User: The target is small ribosomal subunit protein bS6 from Rickettsia peacockii.

Target sequence: MSFYESVFIIRQDVSLNDIDKIVDDFAKIIKDNNGTIIKKEYWGLRTLAYKIGNNKKGHYYFLGLDITGNVKEELERKMKLNENIIRFLTIQADSISSEPSPILKNQSTENAPVIDVTINN

Starting nanobody, numbered sequentially rather than by an antibody scheme: EVQLVESGGGLVKPGGSLRLSCAASGFPIITYDMAWFRQAPGKEREFVSKIYITGRTEYADSVKGRFTISRDNAKNSLYLQMNSLRAEDTAVYYCARYEPNGPDDDLIWGQGTLVTVSS

Here is the predicted structure of the unmutated complex.
Amino acid sequence: MSFYESVFIIRQDVSLNDIDKIVDDFAKIIKDNNGTIIKKEYWGLRTLAYKIGNNKKGHYYFLGLDITGNVKEELERKMKLNENIIRFLTIQADSISSEPSPILKNQSTENAPVIDVTINN
Amino acid sequence: EVQLVESGGGLVKPGGSLRLSCAASGFPIITYDMAWFRQAPGKEREFVSKIYITGRTEYADSVKGRFTISRDNAKNSLYLQMNSLRAEDTAVYYCARYEPNGPDDDLIWGQGTLVTVSS
């Protein structure tokens, strides 16, 4: 078991419902292999540094994980095969902080209804 | 020390409205899926509404169109706006937090707030 930080970017036209289903599928793989999701963060729909395929934006999702290297490889294989995931990066870490990532701490006060979870710079 | 404290319950006439609040402390609500449950006298605790970290919401069929879940990340608070209240909505309402591994893990509960809908 090692700690990993995984960030993946989902096509901008994918619904929140389908994003949740993608994450639930990954969570099932992790749980079925005795892994743990330590932290989940949705960083929002963000502008990419440059276009990836036809996407100018993407949904950024973060997982802090306690898993084996074999589970890491299986997750990455699933990410490569998923047509809705346009980019991902998973790196080994010494620990996973339970505090929100800095990108979430800079979020301004929102006056929006239930669906407005926009994170800004 | 994780804590959830509900407020806003009370007595209301049928057709009325109430807004429940849940103040969270010891953790940031922006990184956890959150929910409302309720328990009527002599009944099992039942799901009312869920808000995901993405902002996606779910509702029990019995409350769709009448209740709205929301959150204020700056105030670290969860809300339930209840409109068109019915006698069947009388219950103790609980704020709940899901663990990151998914809904199969035990939830963390608040103490509850009583809503009574009566003439």

Advisor: Nothing here is measured; all structures and effects on binding are a model's predictions.

User: The binder's Arg56, in CDR2, touches target Leu16, hydrogen-bonds to Asn17 and forms a salt bridge with Asp20. How does aspartate in place of Arg56 affect binding strength?

Advisor: Predicted binding strength increases, and this mutant becomes the running best. Asp56 still touches target Leu16 and Asn17 but puts a negative charge near Asp20. The contacts don't explain the gain, though the site may prefer a shorter side chain.

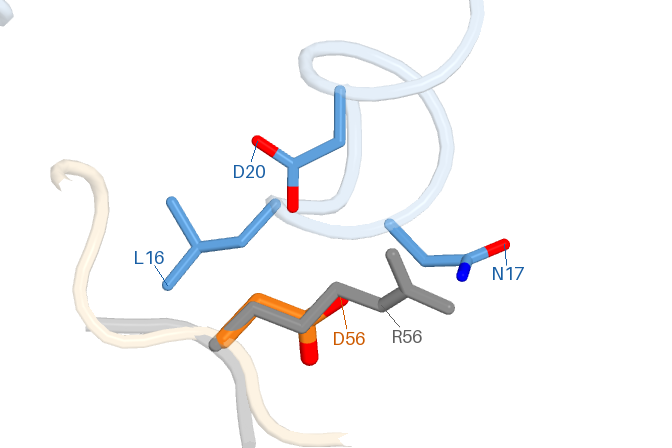
Aspartate (orange) in place of Arg56 (gray), with target Leu16, Asn17 and Asp20 (blue). Each close-up shows one of several predicted models, with close polar atoms joined by dashes; the text goes by what most predictions agree on, which may be fewer bonds.

User: In CDR3, Asn101 hydrogen-bonds to the backbone of target Gly35. How does aspartate in place of Asn101 rank against the running best?

Advisor: About level in the predictions, so asparagine stays. Asp101 rests against target Ile37 without the Gly35 bond. New contacts elsewhere, including a backbone hydrogen bond from binder Pro100 to target Lys40, may compensate.

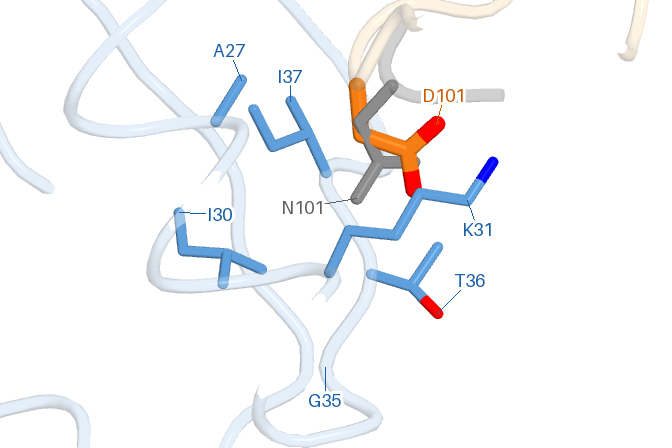
Aspartate in place of Asn101, with target Gly35, Thr36 and Ile37.

User: Ile29, in CDR1, makes no lasting contact with the target. Would phenylalanine in place of Ile29 be a gain or a loss?

Advisor: A slight predicted gain, which is carried forward. Phe29 has no lasting target contact either, so any benefit may come indirectly, from the ring supporting the loop.

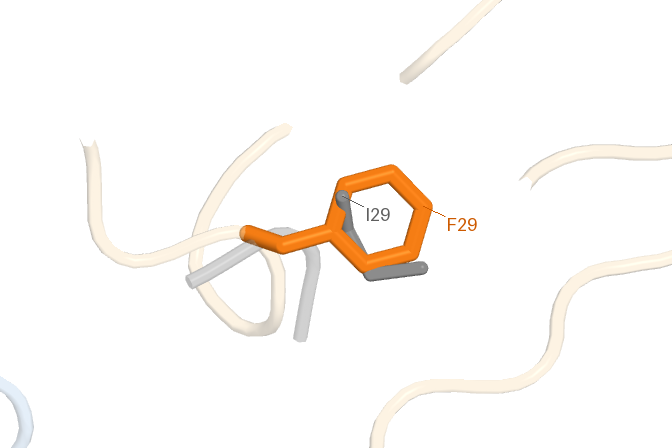
Phenylalanine in place of Ile29, with no target residue near enough to draw.

User: Binder Asn101 now lies against target Thr36 and Ile37. What does aspartate in place of Asn101 do on this background?

Advisor: Computed binding strength decreases, and the mutation is dropped. Asp101 keeps both contacts and adds a hydrogen bond to the Ile37 backbone, but that may not repay the cost of partly shielding a charge from water.

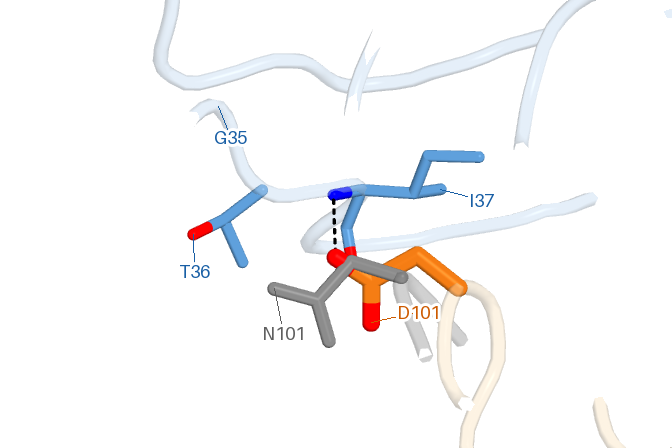
Aspartate in place of Asn101, beside target Gly35, Thr36 and Ile37.

User: The binder's Ile30 touches target Pro100 and Leu104. Where does valine in place of Ile30 rank?

Advisor: Level with the running best, by prediction, so isoleucine remains. The shorter valine reaches target Pro100 but not Leu104, suggesting that the Leu104 contact is dispensable or offset elsewhere.

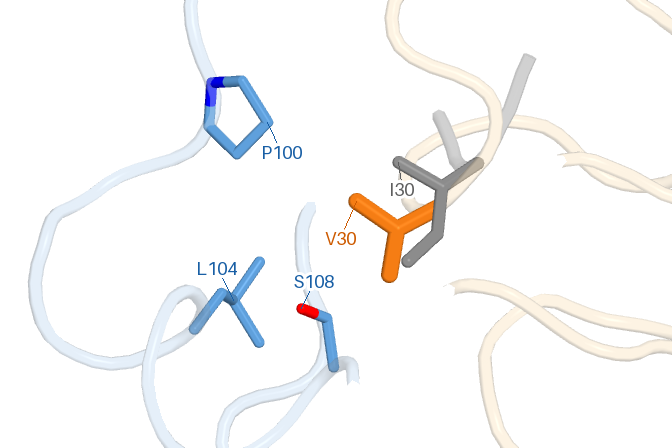
Valine in place of binder Ile30, with target Pro100, Leu104 and Ser108.

User: The binder's own Pro100, in CDR3, sits against target Ile37. Is tryptophan in place of Pro100 a gain or a loss?

Advisor: Neither, as modelled, and proline is kept. Tryptophan spreads across target Ile37, Ile38, Lys39 and Lys40, but other contacts disappear, including that of binder Ile53 with target Tyr61. The changes may cancel out.

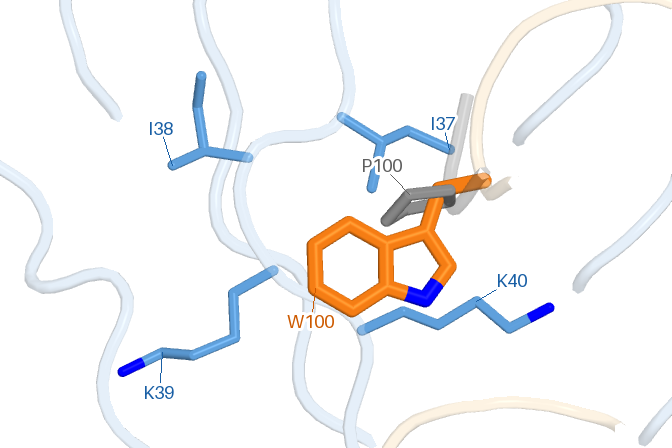
Tryptophan in place of binder Pro100, with target Ile37 through Lys40.

User: At that same contact with target Ile37, what is the impact of glutamate in place of Pro100?

Advisor: Predicted binding strength falls sharply, so proline stays. Glu100 touches target Ile37, Lys39 and Lys40 and hydrogen-bonds to the backbone of both lysines. Pressing a carboxylate against this partly nonpolar stretch probably costs more than those bonds return.

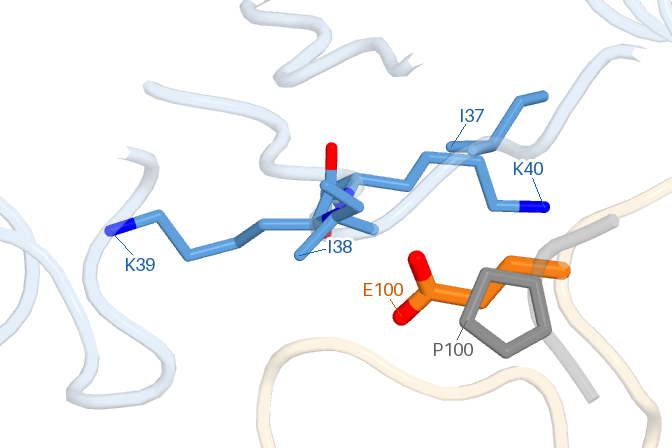
Glutamate in place of binder Pro100, with target Ile37 through Lys40.

User: Thr31, in CDR1, contacts target Glu41 and Pro100. How does tyrosine in place of Thr31 compare with the running best?

Advisor: It is predicted to rank far below, and is discarded. Tyrosine keeps those contacts, adds target Lys39 and Ser98, and hydrogen-bonds to the backbone of Ser98 and Glu99. However, binder Pro28, Ile30 and Ile53 lose target Pro100, Leu104 and Tyr42, respectively. The bulky ring may be prying its neighbors away.

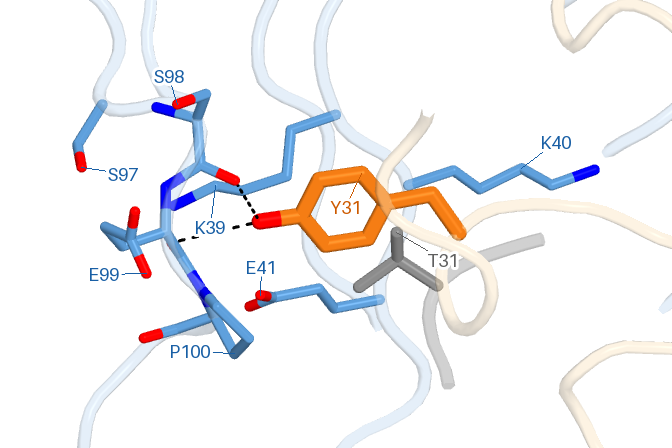
Tyrosine in place of Thr31, with target Lys39, Glu41, Ser98, Glu99 and Pro100.

User: Pro103, in CDR3, has no consistent partner on the target. Would tryptophan in place of Pro103 help or hurt?

Advisor: It helps slightly in the predictions and joins the running best. Trp103 lies against Asp24, Lys28 and Lys31 on a target helix, while binder Asp106 gains a salt bridge to Lys31. The broad ring plausibly suits the hydrocarbon stems of the lysines.

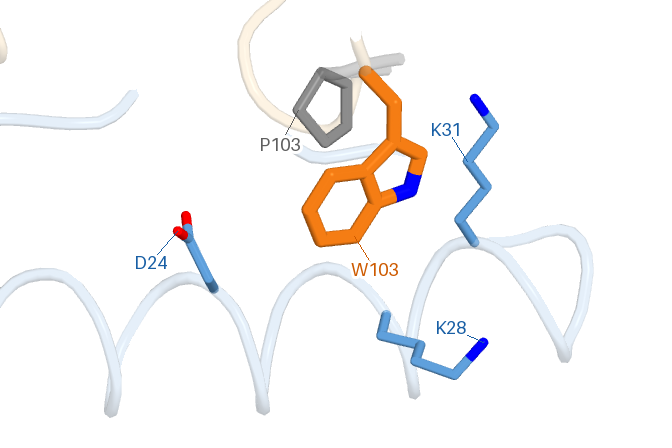
Tryptophan in place of Pro103, with target Asp24, Lys28 and Lys31.

User: Binder Asn101 now touches target Ala27 and Ile37 and hydrogen-bonds to the Gly35 backbone. How does aspartate in place of Asn101 affect binding here?

Advisor: Modelled binding weakens slightly, so asparagine is retained. Asp101 only grazes target Ala27, Lys31 and Ile37, and binder Asp106 loses its salt bridge. Across three backgrounds aspartate never helps, suggesting that this spot has little use for a negative charge.

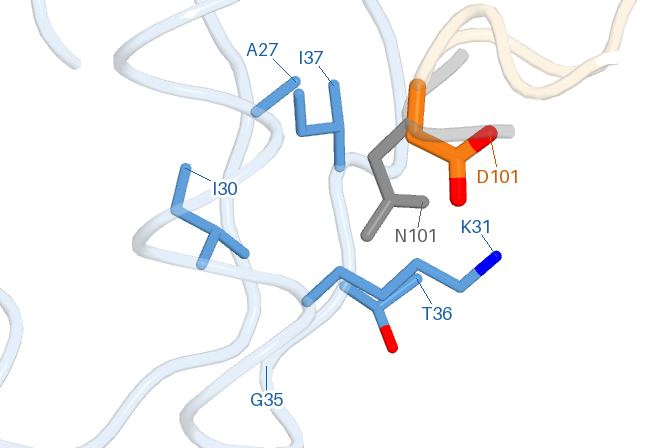
Aspartate in place of Asn101, with target Ala27, Lys31, Gly35 and Ile37.

User: Asp33, in CDR1, forms a salt bridge with target Lys40. Where does glutamate in place of Asp33 rank?

Advisor: About even with the running best, as computed, and it is not adopted. Glu33 preserves the bridge but comes near the like charge of target Asp20. The extra reach seems to offer nothing.

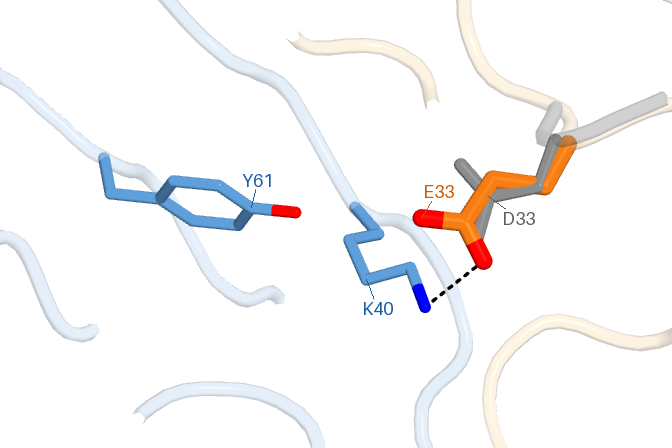
Glutamate in place of Asp33, with target Lys40 and Tyr61.

User: Binder Asn101 still meets target Ala27, Ile37 and the Gly35 backbone. Would threonine in place of Asn101 be a gain or a loss?

Advisor: Neither is predicted, so the running best stands. Thr101 touches target Lys31 and Ile37 and hydrogen-bonds to the Ile37 backbone. One neutral polar side chain apparently substitutes for another.

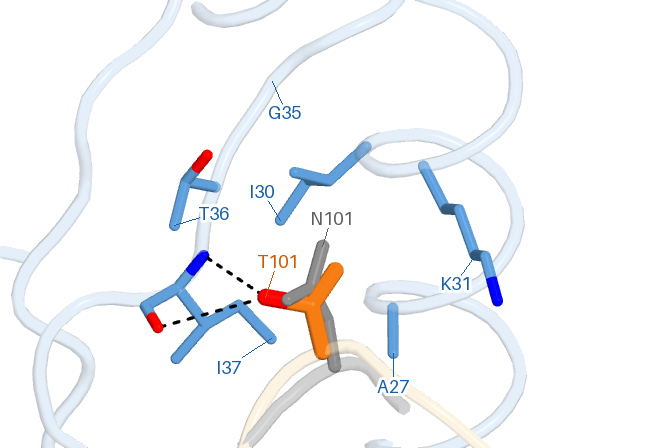
Threonine in place of Asn101, with target Ala27, Lys31, Gly35 and Ile37.

User: Binder Asp56 rests on target Leu16 and Asn17, close to Asp20. What is the effect of glycine in place of Asp56?

Advisor: Binding is predicted to strengthen, making this the running best. Gly56 scarcely brushes those residues, while binder Tyr52 gains a hydrogen bond to target Asp24 and binder Thr54 reaches target Leu16 and Tyr61. Removing the side chain probably relieves charge repulsion and lets CDR2 settle closer.

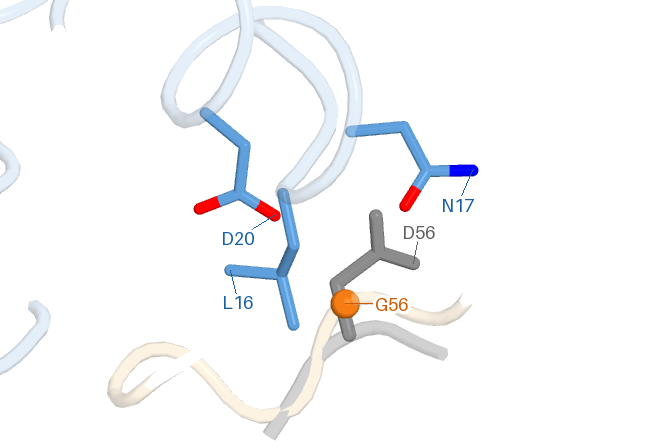
Glycine in place of Asp56, with target Leu16, Asn17 and Asp20.

User: Neighboring Gly55 only skims target Leu16. How does methionine in place of Gly55 rank?

Advisor: Its predicted binding matches the running best, so glycine stays. Methionine also makes just glancing contact with Leu16, so its added length seems to go unused.

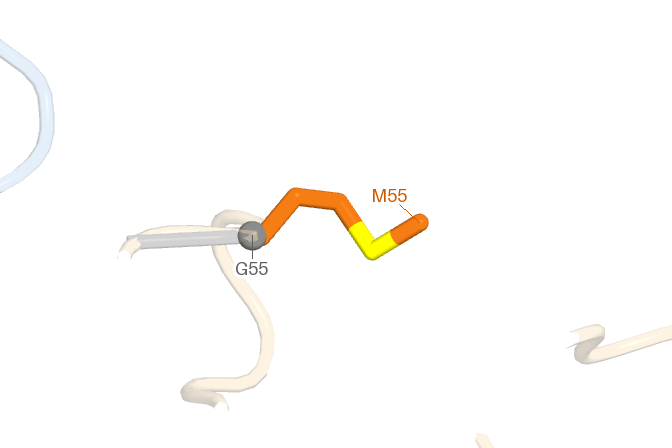
Methionine in place of Gly55, with no target residue near enough to draw.

User: Binder Pro100 now contacts target Ile37 and Ile38. Does isoleucine in place of Pro100 gain or lose anything?

Advisor: No net change is computed, and proline remains. Isoleucine touches target Ile37 and Lys39, while binder Tyr52 loses its bond to target Asp24. As with tryptophan, a nonpolar replacement appears tolerated without being an advantage.

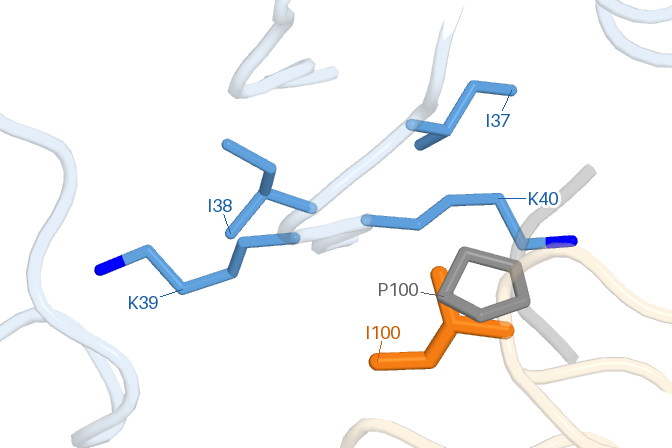
Isoleucine in place of binder Pro100, with target Ile37 through Lys40.

User: The backbone of binder Thr57 hydrogen-bonds to target Asn17. What does histidine in place of Thr57 do to binding strength?

Advisor: Predicted strength is essentially unaffected, and threonine is kept. His57 makes the same backbone bond, which probably explains why the swap matters so little.

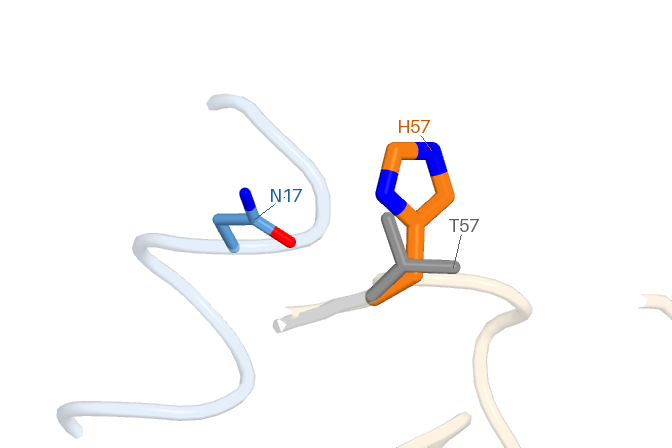
Histidine in place of Thr57, with target Asn17.

User: Which design is best overall?

Advisor: The one with phenylalanine in place of Ile29, glycine in place of Arg56 and tryptophan in place of Pro103. It is predicted to bind far better than the starting nanobody, and its interface is modelled with confidence.

Final sequence: EVQLVESGGGLVKPGGSLRLSCAASGFPFITYDMAWFRQAPGKEREFVSKIYITGGTEYADSVKGRFTISRDNAKNSLYLQMNSLRAEDTAVYYCARYEPNGWDDDLIWGQGTLVTVSS

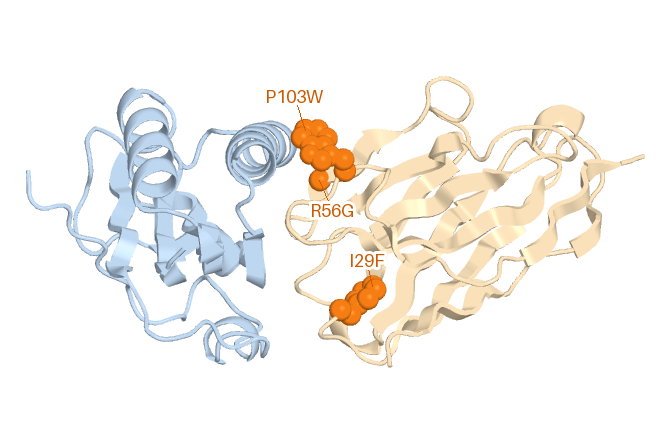
The whole final complex, with the target pale blue, the binder pale orange and the side chains that differ from the start as orange spheres.

User: What does this target want from a binder?

Advisor: The predictions favor a compact fit against the target's strands. Binder Ile53 covers target Lys40, Glu41, Tyr42 and Tyr61, while binder Thr54 and Tyr52 hydrogen-bond to target Asp20 and Asp24. These three binder residues are never varied, so their importance is inferred from contacts alone.

Around them, the predictions favor a small residue at binder position 31, a nonpolar one at 100 and a neutral polar one at 101. Either acid at 33 pairs with target Lys40, and isoleucine or valine serves at 30. Glycine is preferred at 56, with smaller benefits from phenylalanine at 29 and from tryptophan at 103, against target Lys28 and Lys31.

They argue most strongly against tyrosine at binder position 31 and glutamate at 100, and more mildly against aspartate at 101. Each can add hydrogen bonds while weakening predicted binding, so a new contact has to be weighed against the charge it may bury and the neighbors it may displace.